Mutational analysis of a nanobody designed against alkaline shock protein 23

The target is the bacterial alkaline shock protein 23, and the sequence used may represent a single domain of it. The site consists of a largely nonpolar helical surface and an adjoining loop near the N-terminus. The binder is a 126-residue nanobody. All structures and all changes in binding described here come from computation, not experiment.

Target sequence: MAKENLGNVKIEHEVLAAIAAAAAGKVSGVSRIIPGFVGGLAELFGRSAPQHSVKVTVREECLFFELAVEVLYGKDVPQLAWEVQKAVKEAVEAMTGMRVAKVDVEVRGLKVVPEKA

Starting nanobody: QVQLVESGGGPVEAGGSLRLSCAASGRTASDYDMAWFRQAPGKEREFLSVLFAFIGRASIADSVKGRFTMSRDPAKITVYLQMNGLKPEDTAVYYCAAGKMLSLRRALLPSAYDDWGQGTQVTVSS

In silico complex, binder last:
């Protein structure tokens, strides 16, 4: 993966993806980040690496993210997607100082919570 | 604020390995970013690695990538620096440091860290 130069700091795309995944996973109502969203080859070979959970693209000093999430049943999906977008943007900009231009969030599953065990 | 205790330093032959440990204690120690720095005689402290609490991942300085790795004991507030292929130029005092909610840029700066261990000496003989 290409490294992005932040002054005298180089940031690996895998680190950017990890920040985004951590931020998305902390949003209430998100049950997990769908592994392999960007890494179709990794899934073909039966391997899933954390850096393949989120796609990161850099254009003209701006960051673009793509990720998919599984959400809890009964949540307001559009509202939750917006909260994920906000959480990712805020975390990445705070940790890196780089501008986030876009966060694409796909909801690819519902988790039904079993009745009390 | 956290209390940090390093261990695992000592003499080692060139090409050898050492694993340094840093035990953290205190309120909310698990929320801190943890880092390793080193300081050779007559030089400024050099950033080696940081483990960011927010993402649970380490970032390693290019100068030691491939030889040094940082990890954390998932059951304890202890971080490790595994050092392989040691060279005489790795001789230094190695420090553990803790800081709160560091950005990637600030994590490189000693001044960004609130708490420091006393250091452990690593001496690599040729």
């Amino acid at each position: 993966m290409a490294k992005e130069n932040l002054g005298n700091v180089k940031i690996e795309h895998e680190v950017l993806a990890a920040i985004a995944a951590a931020a998305a996973g902390k949003v209430s109502g998100v049950s997990r980040i769908i592994p392999g969203f960007v890494g179709g080859l990794a899934e073909l070979f039966g391997r899933s690496a954390p850096q393949h959970s989120v796609k990161v693209t850099v254009r003209e000093e701006c960051l673009f993210f793509e990720l998919a999430v599984e959400v809890l049943y009964g949540k307001d999906v559009p509202q939750l997607a917006w909260e994920v977008q906000k959480a990712v943007k805020e975390a990445v900009e705070a940790m890196t100082g780089m501008r986030v231009a876009k966060v694409d969030v796909e909801v690819r599953g519902l988790k039904v919570v079993p009745e009390k065990a | 604020q956290v209390q940090l205790v390093e261990s695992g330093g000592g003499p080692v032959e060139a090409g050898g390995s050492l694993r340094l440990s840093c035990a953290a204690s205190g309120r909310t120690a698990s929320d801190y970013d943890m880092a390793w720095f080193r300081q050779a005689p007559g030089k400024e402290r050099e950033f080696l690695s940081v483990l960011f609490a927010f993402i649970g991942r380490a970032s390693i300085a290019d100068s030691v990538k491939g030889r040094f790795t940082m990890s954390r004991d998932p059951a304890k507030i202890t971080v490790y620096l595994q050092m392989n292929g040691l060279k005489p130029e790795d001789t230094a005092v190695y420090y553990c440091a803790a800081g709160k909610m560091l950005s990637l840029r600030r994590a490189l700066l000693p001044s960004a860290y609130d708490d420091w261990g006393q250091g452990t000496q690593v001496t690599v003989s040729s």

Residues are numbered sequentially along each chain, without an antibody numbering scheme. In the starting model, CDR2 of the nanobody rests on the helices through F52, F54, I55 and R57. CDR3 reaches target V9, I11, V15, M95 and T96 through S103, L104 and L108, and framework K65 forms a salt bridge with target E12. All mutations are in the nanobody. Each design is built on, and compared with, the current lead, which is initially the starting sequence.

The first design is R105F, at a CDR3 arginine that only grazes target L6, G7 and M95. The mutation is computed to be unfavorable, and it is not kept. No reliable binding mode emerges for the variant. The sparse contacts of the arginine do not explain the loss, although a flexible, charged side chain may suit this edge of the site better than an aromatic ring.

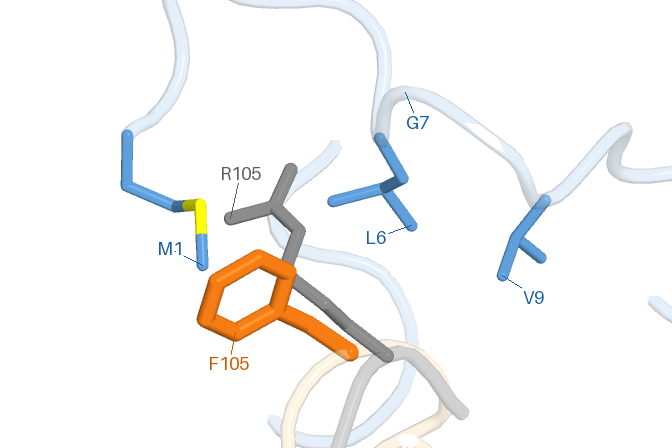
R105F near target L6, G7 and V9, with the old side chain in gray, the new one in orange and target residues in blue. Here and below, any dashes link polar atoms that lie close in one sampled model; the discussion ignores those that don't recur across predictions.

In F54L/L104Y/S111E, the original F54 lies against target I19, A22, A23, K26, A91 and M95. L104 packs against I11, V15 and T96 and makes a main-chain hydrogen bond with M95, while S111 has no lasting contact. The combination is expected to enhance affinity and becomes the current lead. L54 covers a smaller patch, formed by A22, K26 and M95. Y104 keeps the hydrogen bond and packs against V9, I11, V15 and M95, and E111 stays off the target. The tyrosine may help by spanning loop and helices, or the leucine may fit more easily, but the contributions cannot be separated.

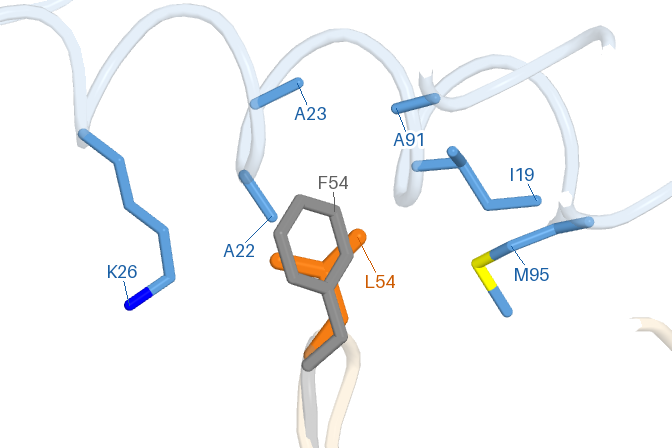
F54L with target I19, A22, A23, K26, A91 and M95.

F52M replaces a CDR2 ring that rests on target M95. Predicted affinity is essentially unchanged, so the current lead stands. M52 packs against the same methionine, and nanobody L108 gains contact with target V9. The position appears to accept a flexible nonpolar side chain as readily as an aromatic one.

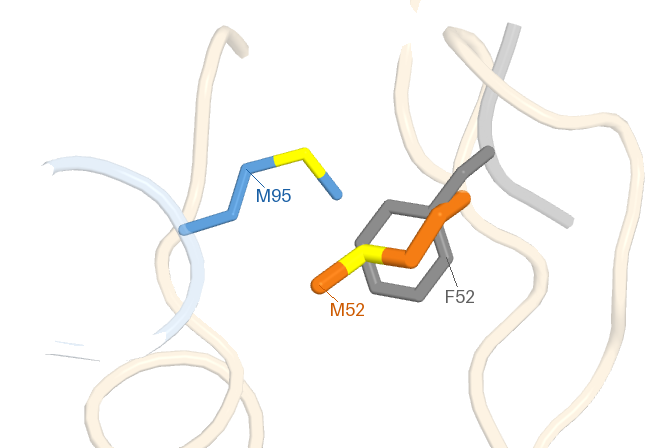
F52M beside target M95.

L54W alters the leucine that sits against target A22, K26 and M95. This mutation is expected to hurt severely and is dropped. The variant cannot be placed on the target with confidence. Since both leucine and phenylalanine are accommodated here, the larger indole probably exceeds the space between the helices.

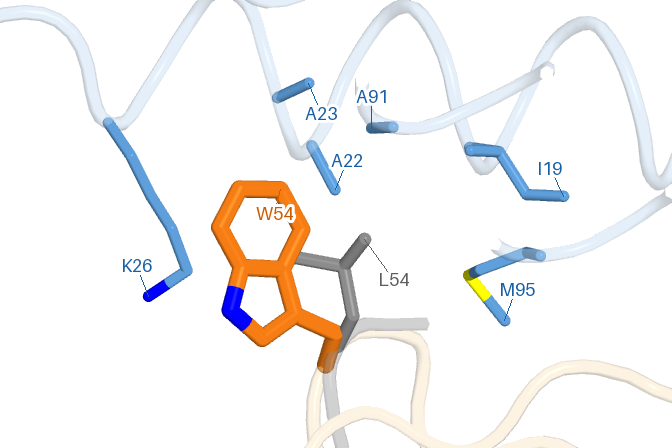
L54W laid onto the pose of the current lead, with target I19, A22, K26 and M95.

The design L54F/S103V/Y104M changes the same leucine, the serine that lies against target M95, and the tyrosine that contacts V9, I11, V15 and M95. It is computed to be unfavorable and is set aside. F54 recovers its original broad footprint, but V103 only brushes A94 and M95. M104 keeps the main-chain bond and packs against I11, V15, I19 and M95, without reaching V9. Elsewhere, nanobody R57 packs against target A18, and R105 hydrogen bonds to the backbone of T96. Added contacts evidently do not ensure a better prediction. Looser packing at 103 or the missing V9 contact could be responsible, though no mutation is isolated.

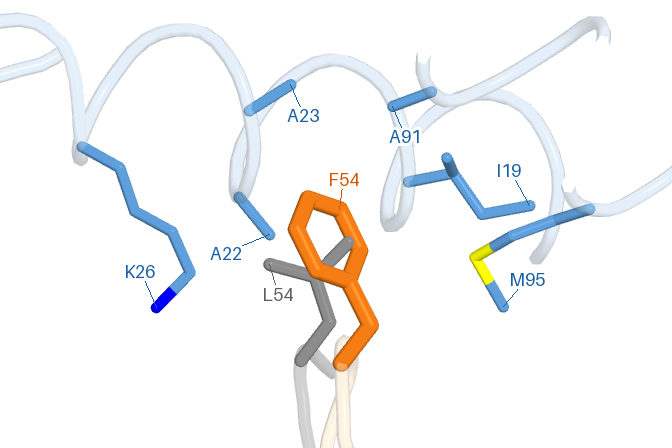
L54F with target I19, A22, A23, K26, A91 and M95.

I55V/S103N/Y104N combines a change at I55, which covers target A18 and I19, with changes at the two CDR3 residues that meet M95. A large reduction in affinity is expected, and the current lead is retained. The model gives no dependable pose. Valine shortens one nonpolar contact while asparagine puts a small polar amide against the greasy I11 and V15 patch, so weaker hydrophobic packing is a plausible cause.

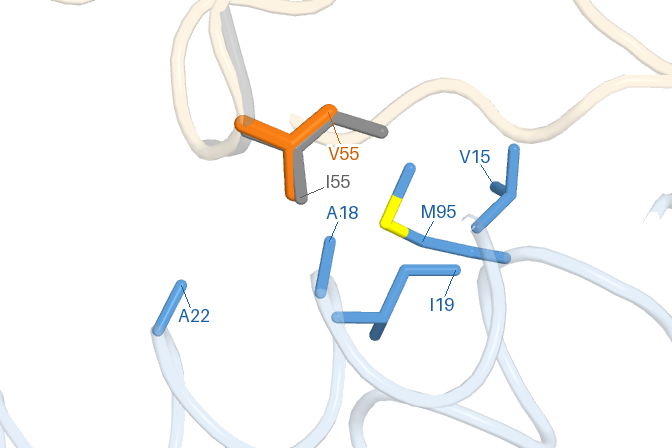
I55V laid onto the pose of the current lead, with target V15, A18, I19 and A22.

R57N affects a CDR2 arginine that, in the current lead, makes only glancing contact with target E14, V15, A18 and Q51. The substitution is expected to reduce affinity and is not carried forward. N57 has no persistent contact, and nanobody I55 loses its packing against A18. The aliphatic stem of arginine may provide some cover for this helix that a short polar side chain cannot.

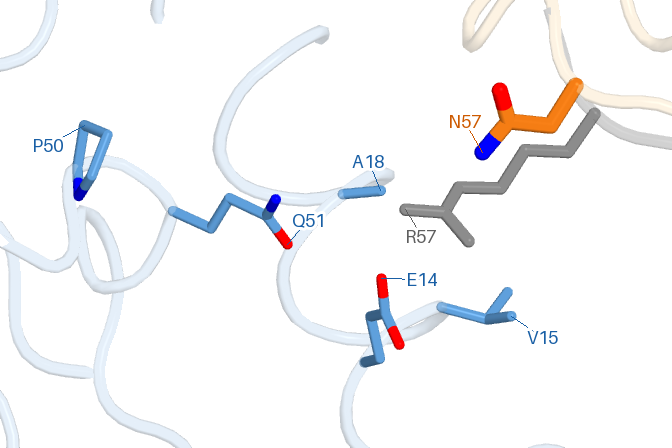
R57N near target E14, V15, A18 and Q51.

In F52M/S103T/Y104A, all the replaced residues touch target M95, and the tyrosine also lies against V9, I11 and V15. The set is computed to be strongly unfavorable, leaving the current lead in place. No convincing complex is obtained. Because F52M alone is neutral, suspicion falls on the CDR3 pair. Alanine would leave most of the surface under the tyrosine uncovered, and the branched threonine may add to the cost.

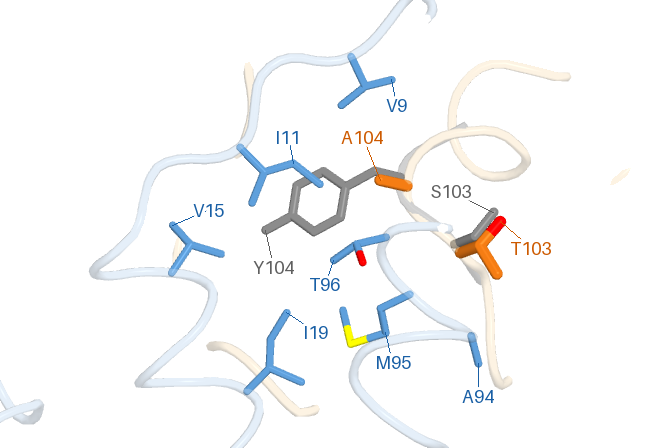
Y104A and S103T laid onto the pose of the current lead, with target V9, I11, V15, M95 and T96.

L54F/R57Q/L108A changes the leucine on target A22, K26 and M95, the arginine at the margin of the E14 helix, and a CDR3 leucine that now just brushes V9. These mutations together are expected to hurt and are discarded. The nanobody shifts on the target. F54 packs against A22, A23, K26, A91 and M95, Q57 barely reaches A18, and A108 makes no stable contact. Both designs that restore F54 have lower predicted affinity, which hints at a preference for leucine, but each carries other mutations.

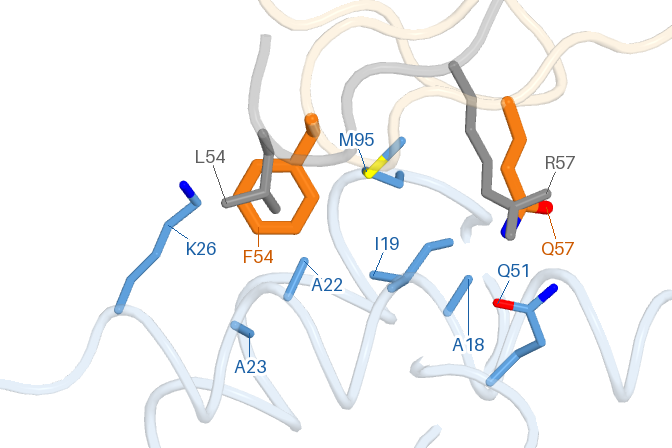
L54F and R57Q with target A18, A22, K26, Q51 and M95.

S103G/Y104F/R105G alters consecutive CDR3 residues: the serine on target M95, the tyrosine on the adjacent nonpolar patch, and the arginine, here lightly touching G7, N8 and V9. Affinity is expected to fall sharply, and the design is not adopted. Its binding mode is uncertain. Phenylalanine retains the ring, so the flanking glycines may be at fault by making the loop too flexible, though a role for the lost hydroxyl is not excluded.

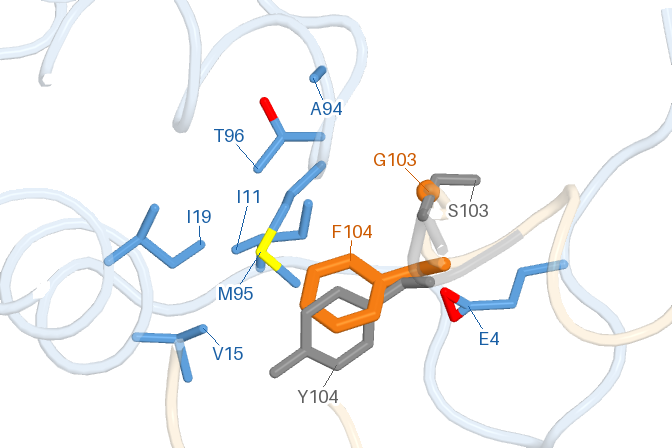
Y104F and S103G with target I11, V15, I19, A94, M95 and T96.

Y104K changes only the tyrosine that packs against target V9, I11, V15 and M95. It is computed to be highly unfavorable and goes no further. The variant lacks a well-defined pose. This single mutation shows how sensitive the prediction is to position 104, probably because a lysine charge is costly to bury among nonpolar side chains.

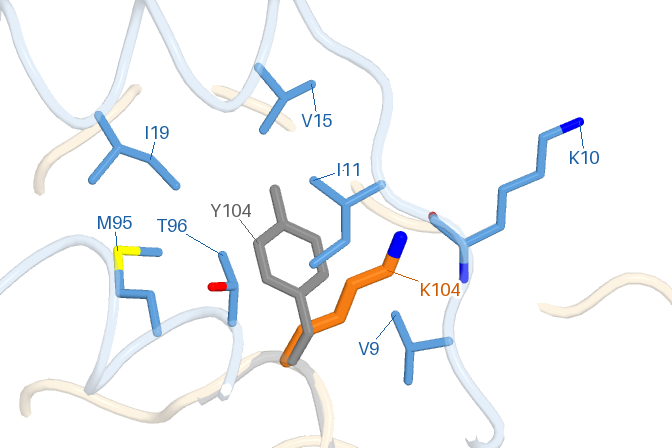
Y104K laid onto the pose of the current lead, with target V9, I11, V15 and M95.

L108Y is made at the leucine in marginal contact with target V9. The computed effect is neutral, and the current lead is unchanged. Y108 makes no sustained contact, suggesting that side-chain packing at this position contributes little.

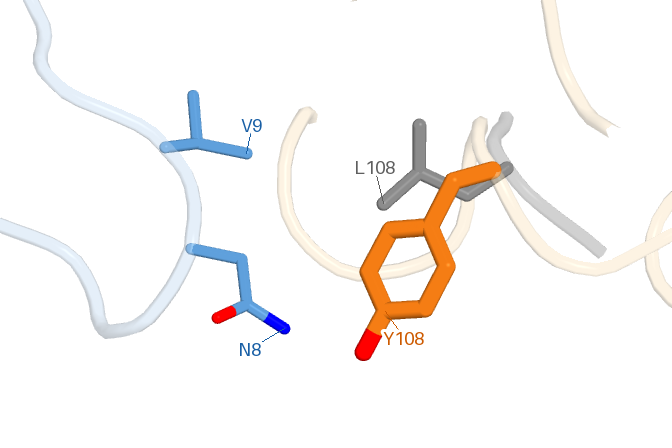
L108Y near target N8 and V9.

F52D/I55R/R57S acts on CDR2, where F52 meets target M95, I55 covers A18 and I19, and R57 skirts E14 and V15. The design is expected to reduce affinity greatly and is rejected. No trustworthy pose is found. Charges at 52 and 55 would face nonpolar surface with little to compensate for lost hydration, and serine is probably too short to contribute at 57.

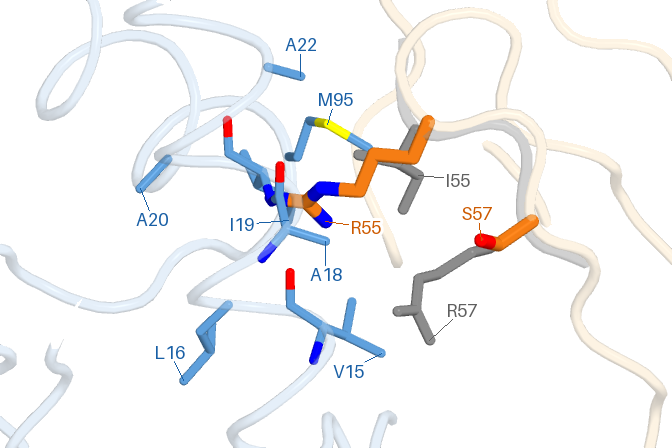
I55R and R57S laid onto the pose of the current lead, with target V15, A18, I19 and A22.

F52M/G56D/R57L involves the same phenylalanine and arginine, along with G56, which has no steady contact with the target. This combination is computed to be favorable and becomes the current lead. M52 stays on M95, D56 makes no lasting contact, and L57 packs against E14 and V15. In addition, nanobody L54 reaches target I19, and L108 packs against V9. Leucine at 57 is the likeliest contributor, since it supplies nonpolar packing that asparagine and glutamine do not and F52M alone is neutral. An indirect effect of G56D remains possible.

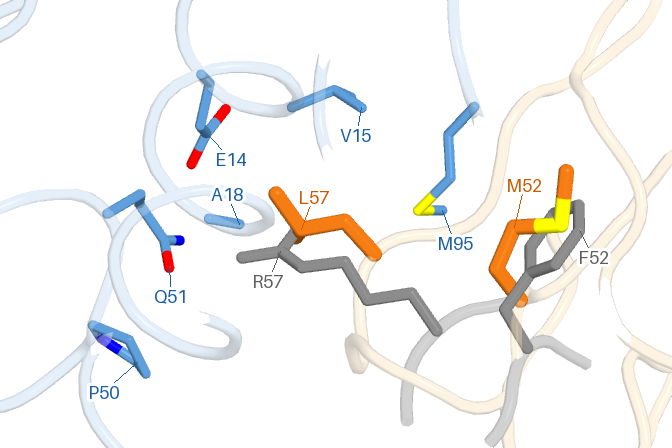
R57L and F52M with target E14, V15, A18 and M95.

L108G removes the side chain that now packs against target V9. The mutation is expected to help, and the design becomes the current lead. G108 forms a main-chain hydrogen bond with target G7. Nanobody Y104 packs against V9 and gains a main-chain bond to it, while S103 trades packing on M95 for a hydrogen bond to its backbone. Glycine probably allows a close approach or backbone conformation that lets CDR3 pair with the target loop. Neither tyrosine nor alanine makes this bond, although alanine appears only in a combination.

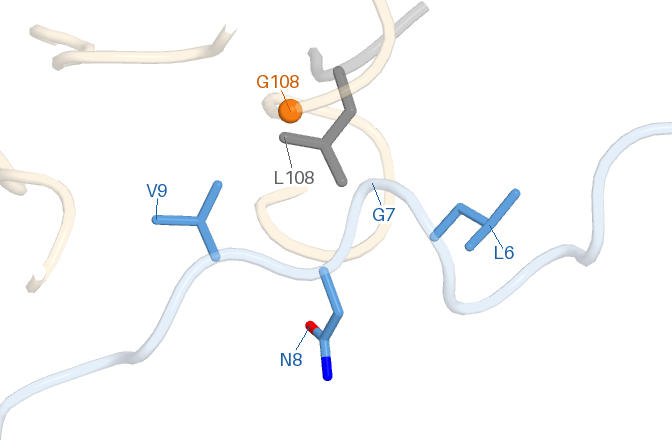
L108G beside target L6, G7, N8 and V9.

L54G/S103T/R105V replaces the leucine on target I19, A22, K26 and M95, the serine bonded to the M95 backbone, and the arginine, which now packs against T96 and makes a main-chain bond with N8. The changes are expected to hurt considerably and are not kept. The complex can no longer be modelled with confidence. Glycine would vacate the helical patch, and branched residues at 103 and 105 may disturb the backbone pairing, but their shares are unresolved.

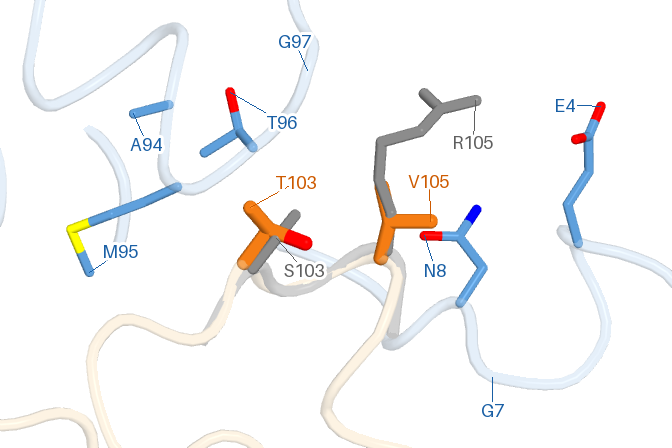
R105V and S103T laid onto the pose of the current lead, with target G7, N8, M95 and T96.

The best design overall carries F52M/F54L/G56D/R57L/L104Y/L108G/S111E. Its predicted affinity is far higher than that of the starting nanobody, and its interface is modelled with confidence.

Final nanobody: QVQLVESGGGPVEAGGSLRLSCAASGRTASDYDMAWFRQAPGKEREFLSVLMALIDLASIADSVKGRFTMSRDPAKITVYLQMNGLKPEDTAVYYCAAGKMLSYRRAGLPEAYDDWGQGTQVTVSS

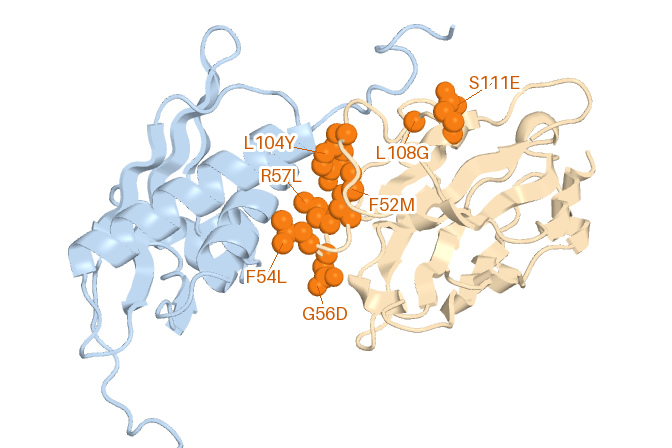
The final complex, with the target in pale blue, the nanobody in pale orange and side chains that differ from the start as orange spheres.

The predictions favor a binder that covers the target's helices with nonpolar side chains and pairs with its N-terminal loop through the backbone. In CDR2, this means methionine or phenylalanine at 52 against M95, leucine at 54 against I19, A22, K26 and M95, isoleucine at 55 against A18 and I19, and leucine at 57 against E14 and V15. In CDR3, position 104 calls for a large uncharged residue, with tyrosine in the best design spanning V9, I11, V15 and M95. Glycine is favored at 108, where its backbone and that of A107 bond to target G7. S103 and R105 are best retained, as every design altering either has lower predicted affinity, though mostly alongside other mutations. From the framework, F47 packs against target V9, and D62 and K65 form salt bridges with target K10 and E12, although none of these positions is varied. The clearest choices to avoid are tryptophan at 54, lysine at 104, asparagine at 57 and phenylalanine at 105. The combined mutations also argue, less directly, against charges at 52 and 55 and against very small residues at 54 and 104.